# Designing a minibinder for a bacterial major tail tube protein

Target, the major tail tube protein: MADVNKIPQTLIGFAVYGDSDEMIGVADVELPDLEATTVEIKGAGIAGAADMPIMGHYGGMGLTINWRAITGNHIALSAPKAHDLTIRGSIQHYDAGTGEHATAPLKVVVKAAPKKTGLGKLDTGEQMDASAEFEVLYIKITLDDDEVLEIDKFNYICKIGDTDYLESVRADLGK

Starting binder: SRLRAAERRLRIFRILRELLRSGALKSGTTFFILRRYPEAAEIPEELLRAVGEGSLEALLAVIAELERRIRAAQ

Predicted structure:
Amino acid sequence: MADVNKIPQTLIGFAVYGDSDEMIGVADVELPDLEATTVEIKGAGIAGAADMPIMGHYGGMGLTINWRAITGNHIALSAPKAHDLTIRGSIQHYDAGTGEHATAPLKVVVKAAPKKTGLGKLDTGEQMDASAEFEVLYIKITLDDDEVLEIDKFNYICKIGDTDYLESVRADLGK
Amino acid sequence: SRLRAAERRLRIFRILRELLRSGALKSGTTFFILRRYPEAAEIPEELLRAVGEGSLEALLAVIAELERRIRAAQ
């Protein structure tokens, strides 16, 4: 019985850029886990509920950046405001059509605010260490030029796959 | 065209599988995206329950089922 080695088929590291397109560093990024989807899975019947995201119930809108290497001013991200971040990666995958490995770009655009812990970590001489946590207010995920997810809590955007769930709400609000 | 749309969905599902296996995309978000495709209309209840409980293997099985549905419609 072979216990297959769990070496990942795809090595994913992300380059993180600030609002000026300056690279802040390279990181492992933990993208949001949308817990509102769990409620829709269990409670509402799949066909109907899957088409109605619950506004204001986007659980799991946390983002964690675990820096591997820092080349820019990552401390600026501790300011208590929303920061515009662009996170880029390259995903190696097997293309069954060509029989070869290929790469695909991953792009994540976020507006994210640092989470407060109530402890002033900057005042002890301790480094802002390699891990930072954020609350996500806007996220757009693009896989190889296809936008698969876009959520904006403030502008009533919820686009998932090919479906724009809040288009009529935006039209009603004149947006 | 319908053929190009089906090919694009198969490619997206391959990429989602790799993101999920690498841990770059979490199970909840992955399933949230997958469910919005038409092939996800009738996912078996036992798979849905297992996905809701966090089973990676169940979510990978969902991806495989959606791919089978796309190929069967060709």

All structures and outcomes here come from structure prediction, and none has been measured.

## 1. L16A and R36L

Q: What is the net effect on binding when the starting binder takes on L16A and R36L?

A: A large predicted loss. Binder L16 and R36 originally rest against target L143 and I160, respectively. The variant cannot be placed reliably on the target, and either mutation could be responsible. The starting binder remains the working design.

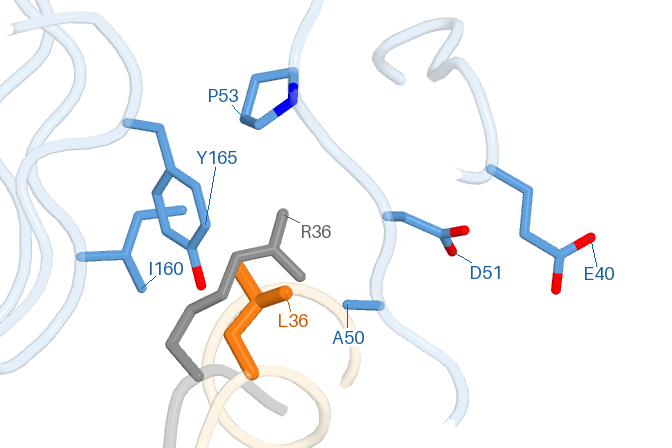
R36L near target I160 and Y165, with the old side chain gray, the new one orange and target residues blue. Dashes in these pictures mark polar contacts in a single prediction; only those that persist from model to model count as bonds in the text.

## 2. R36S

Q: Does R36S compromise binding?

A: No, it strengthens predicted binding. Serine still touches target I160 and adds a hydrogen bond to its backbone, although binder L25 loses contact with target L31. A short side chain probably fits this strand better than a long arginine. R36S joins the working design.

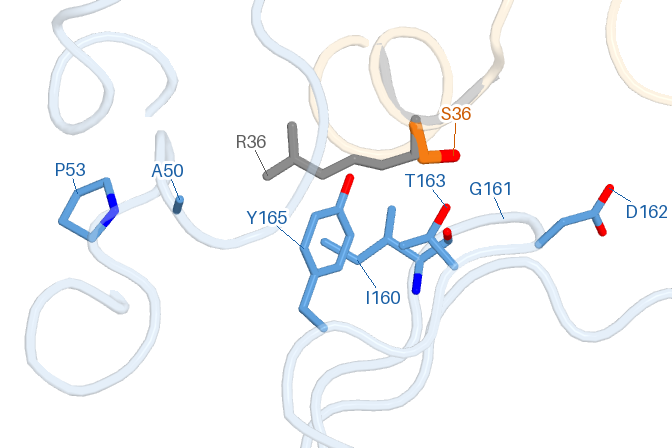
R36S with target I160, D162 and Y165.

## 3. I12R, I33L and R35H

Q: With I12R, I33L and R35H, would the binder lose its grip?

A: Yes, its modelled grip loosens sharply. Binder R12 forms a salt bridge with target D146 and H35 meets target I41, but L33 lacks isoleucine's contact with target L149, and the whole binder shifts. A new salt bridge does not guarantee a better interface. The variant is dropped.

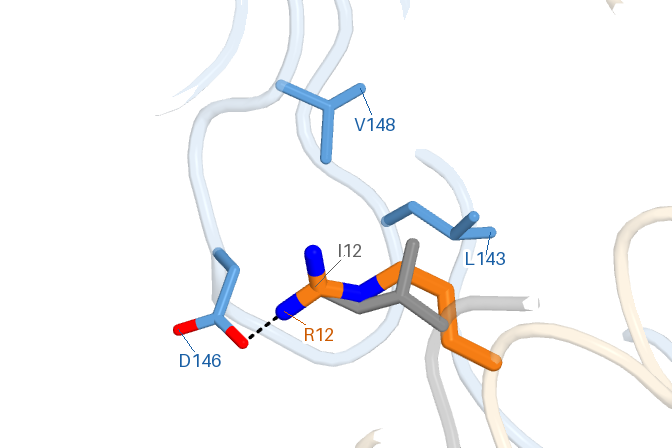
I12R with target L143, D146 and V148.

## 4. F31Y and L48F

Q: Would F31Y with L48F make binding worse or better?

A: Better, by prediction. Binder F31 has no lasting partner, whereas tyrosine, with its added hydroxyl, hydrogen-bonds to target D51. Binder position 48 lets go of target K42, and R9 gains a salt bridge with target D162. Neither mutation can be credited alone, and both are carried forward.

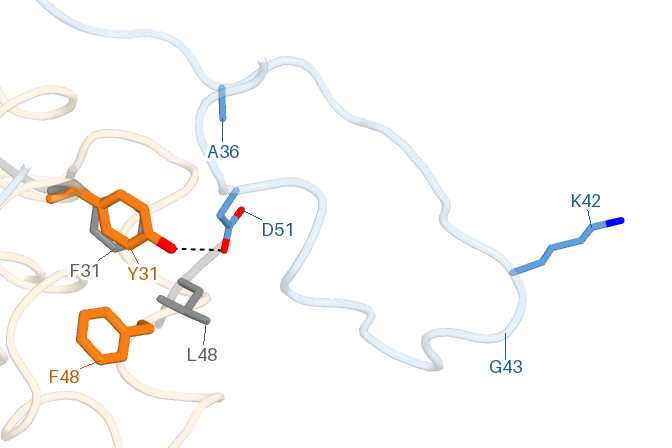
F31Y and L48F with target K42 and D51.

## 5. R14K, S22W and R71K

Q: What is the net effect of R14K, S22W and R71K?

A: Essentially none is predicted. In the binder's first helix, W22 spreads over target I12, G13 and F14, while K14 gives up arginine's salt bridge with target D95 and touches target H93. Binder position 71 stays out of contact. Gains and losses may cancel, and the working design stands.

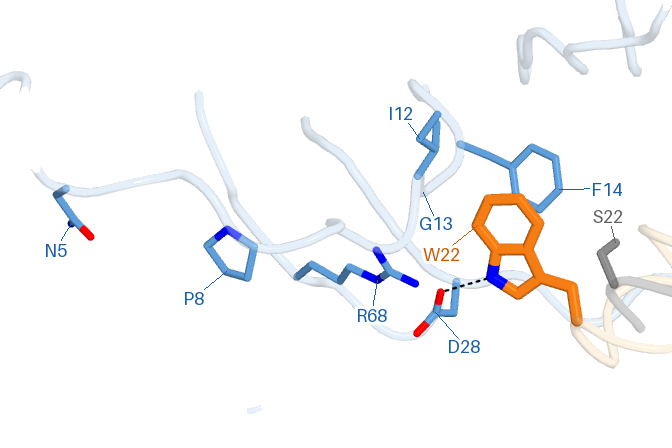
S22W with target I12, G13 and F14.

## 6. G28A, I33L and E45K

Q: Do G28A, I33L and E45K compromise binding?

A: Yes, predicted binding weakens. Binder A28 keeps the backbone hydrogen bond to target D33, and E45K removes a negative charge close to target D51. However, L33 again misses target L149, suggesting that isoleucine's branching better suits this hydrophobic patch, though I33L is not tested alone. None is kept.

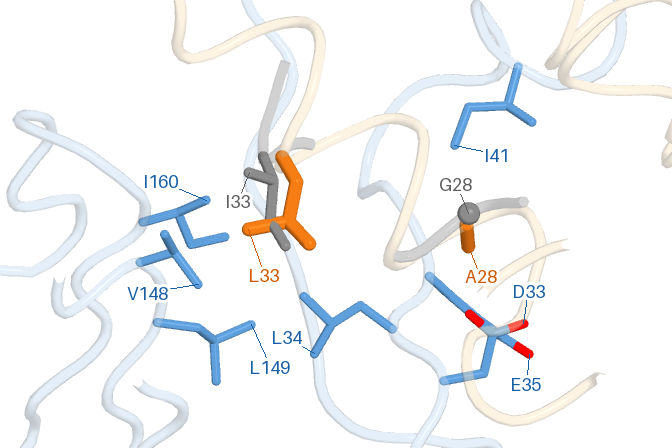
I33L and G28A with target D33, V148, L149 and I160.

## 7. A24R and S36Q

Q: Would a variant carrying A24R and S36Q lose its hold on the target?

A: Yes, its computed hold is far weaker. In the binder's loop, R24 still touches target F14 but loses the backbone hydrogen bond with target L31. Binder Q36 loses serine's hydrogen bonds to target D162, T163 and Y165. Longer side chains may keep the backbones apart at both sites. The variant is set aside.

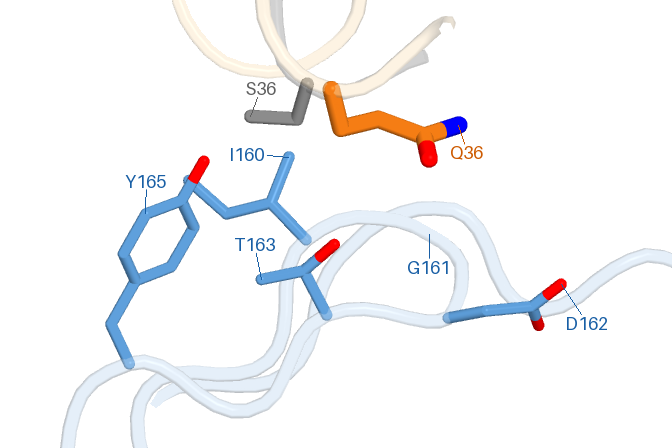
S36Q with target I160, D162, T163 and Y165.

## 8. F32A, F48L and L60R

Q: Would F32A, F48L and L60R make this a worse binder or a better one?

A: A better one, in the model. In the binder's second helix, A32 retains only target I160 from phenylalanine's broad footprint, and Y31 leaves target D51. Binder I12 gains target L143, while positions 48 and 60 have no stable partner before or after. These contacts do not readily explain the gain. All three mutations are kept.

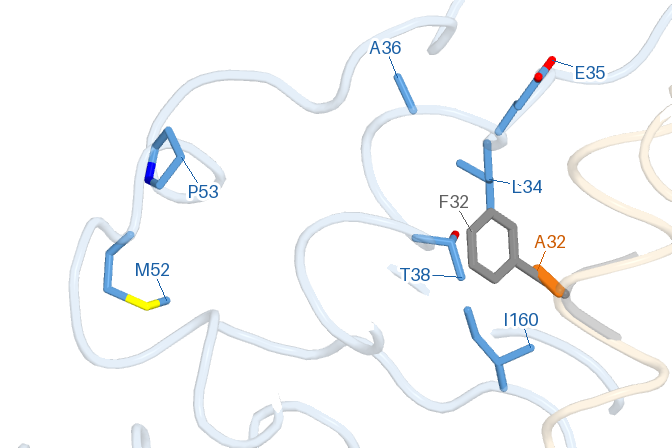
F32A with target L34, M52, P53 and I160.

## 9. K26Y

Q: On balance, what does K26Y do to binding?

A: It brings a predicted loss. The binder's loop lysine forms a salt bridge with target E30, which tyrosine replaces with a hydrogen bond. Nearby, binder G28 and T29 lose their backbone hydrogen bonds to target D33. This acidic stretch appears to favor a positive charge, and K26 stays.

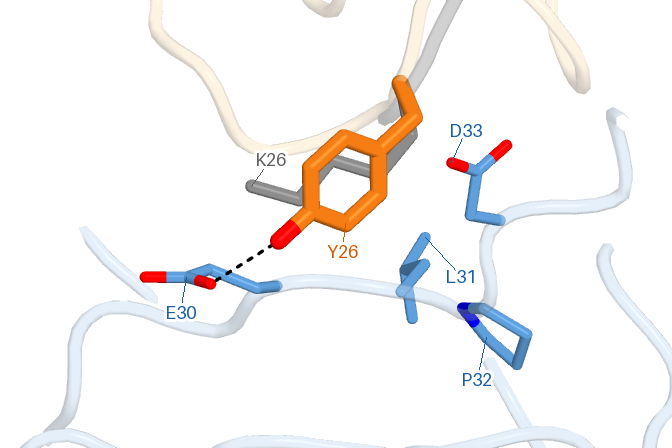
K26Y with target E30 and D33.

## 10. T29I, A32F and S36R

Q: Is binding compromised by T29I, A32F and S36R?

A: Yes, it is expected to suffer. Binder T29 hydrogen-bonds to the backbone of target P32 and L34. Isoleucine reaches target L149 but has no hydroxyl to make those bonds. Binder F32 trades target I160 for L34, and R36 loses the backbone bond to target T163 while gaining a bond to target D51. The missing hydroxyl is one plausible cause. The working design is unchanged.

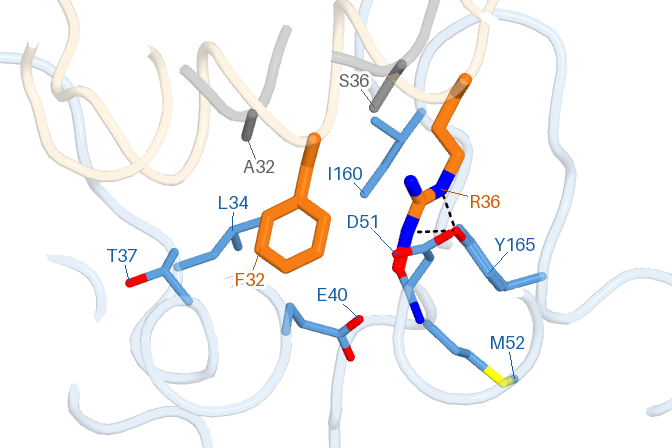
S36R and A32F with target L34, D51, I160 and Y165.

## 11. R9V, S36G and Y37L

Q: If R9V, S36G and Y37L were made, would the grip loosen?

A: Yes, the predicted grip loosens. Binder V9 cannot make arginine's salt bridge with target D162, and L37 loses tyrosine's contact with that same residue. Binder G36 still makes backbone hydrogen bonds but no longer touches target I160 or Y165. Any of these losses could matter, and the variant is discarded.

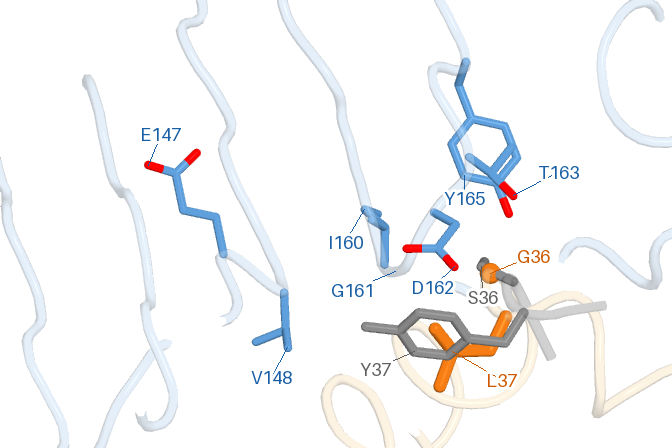
S36G and Y37L with target I160, G161, D162 and Y165.

## 12. A32F and L47Q

Q: Hypothetically, would A32F with L47Q worsen binding or improve it?

A: Neither, as predicted binding is about the same. Binder F32 recovers its broad footprint, including target L34, M52 and P53, and Y31 bonds to target D51 again. Binder Q47, like leucine, has no lasting partner. The extra contact brings no evident benefit, which also cautions against crediting F32A alone for the earlier gain. Neither mutation is adopted.

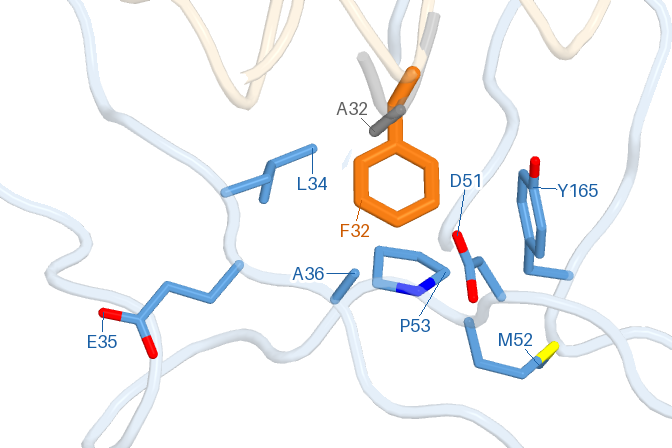
A32F with target L34, D51, M52 and P53.

## 13. G28H

Q: What net change in binding follows from G28H?

A: No appreciable change is computed. Histidine lies against target D33 and E35 and hydrogen-bonds to D33, but the backbone bonds from binder positions 28 and 29 to that aspartate disappear. It looks like an even exchange, and G28 remains.

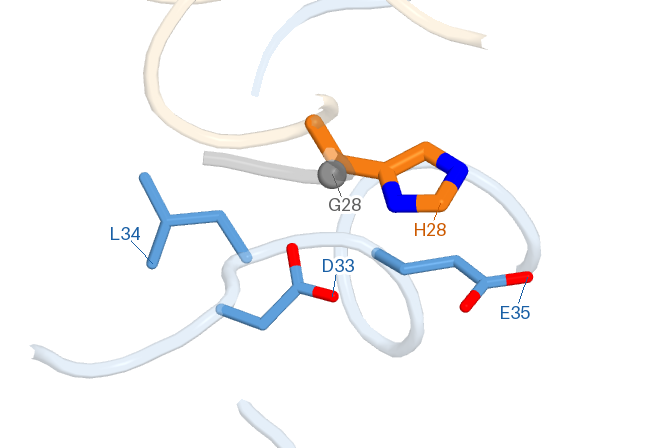
G28H with target D33, L34 and E35.

## 14. S36A

Q: Does S36A impair binding?

A: No, predicted binding is essentially intact. Alanine loses the hydrogen bond to target Y165 but preserves the contact with target I160 and the backbone bonds to target D162 and T163. Small size therefore seems to matter more here than the hydroxyl. The working design retains S36.

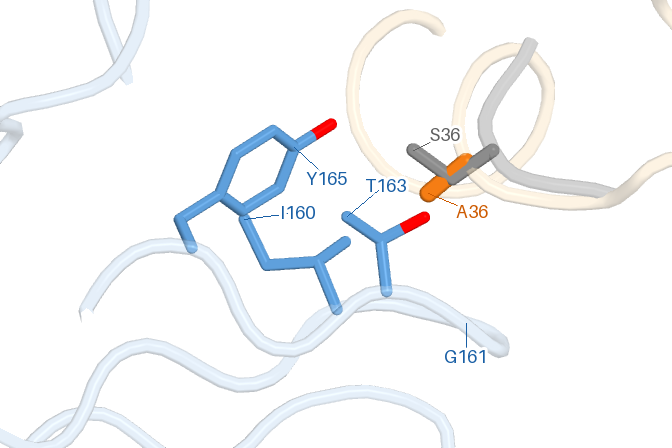
S36A with target I160, T163 and Y165.

## 15. A24W, T29H and Y37H

Q: Would A24W, T29H and Y37H cost the binder its grip?

A: Yes, the predicted grip is much weaker, and no dependable bound arrangement emerges. Binder A24 and T29 normally hydrogen-bond to the target's L31 to L34 loop, while Y37 lies against target G161 and D162. Bulky rings at 24 and 29 may crowd that loop, but there are no reliable contacts to confirm it. The variant is not kept.

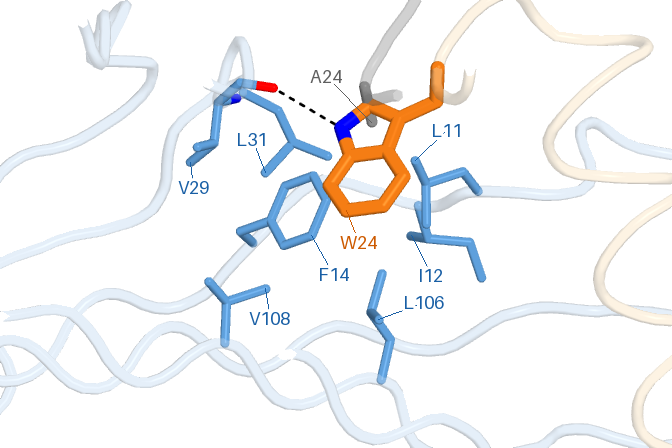
A24W with target F14, V29 and L31.

## The resulting design

The best design overall is variant 8, which differs from the start by F31Y, F32A, R36S and L60R. It is predicted to bind far better than the starting binder, with a confidently modelled interface.

Final sequence: SRLRAAERRLRIFRILRELLRSGALKSGTTYAILRSYPEAAEIPEELLRAVGEGSLEALRAVIAELERRIRAAQ

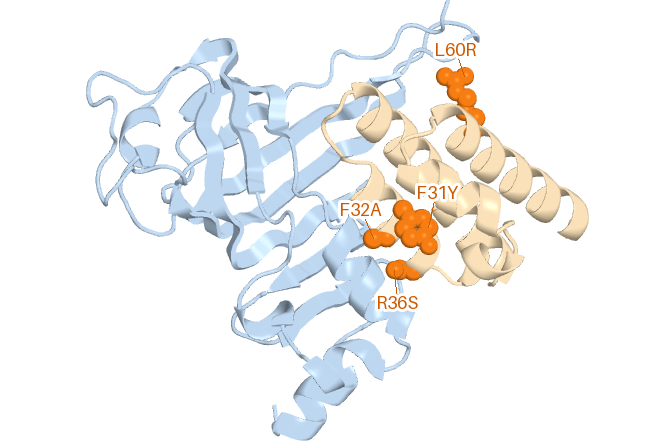
The whole final complex, with the target pale blue, the binder pale orange and side chains that differ from the start as orange spheres.

## What this target wants from a binder

The predictions favor a hydrophobic face bordered by positive charges. Binder I12, I15, L16 and L19 gather around target L143, and I33 covers target V148 and I160. Binder R8, R9, R11 and K26 pair with target D146, D162, D144 and E30, respectively, though only K26 is tested alone.

They also favor a close approach to the target's backbone. That suggests a small residue such as alanine at binder position 24, threonine at 29 to bond with target P32 and L34, and serine or alanine at 36 beside target I160. Binder positions 22, 28 and 32 appear to tolerate rings without clearly profiting from them.

The predictions argue against losing the charge at binder position 26 or placing a long side chain at 36. Less certainly, because the mutations come in groups, they disfavor bulk at 24, replacing T29 or Y37, shrinking L16, arginine at 12, leucine at 33 and glycine at 36.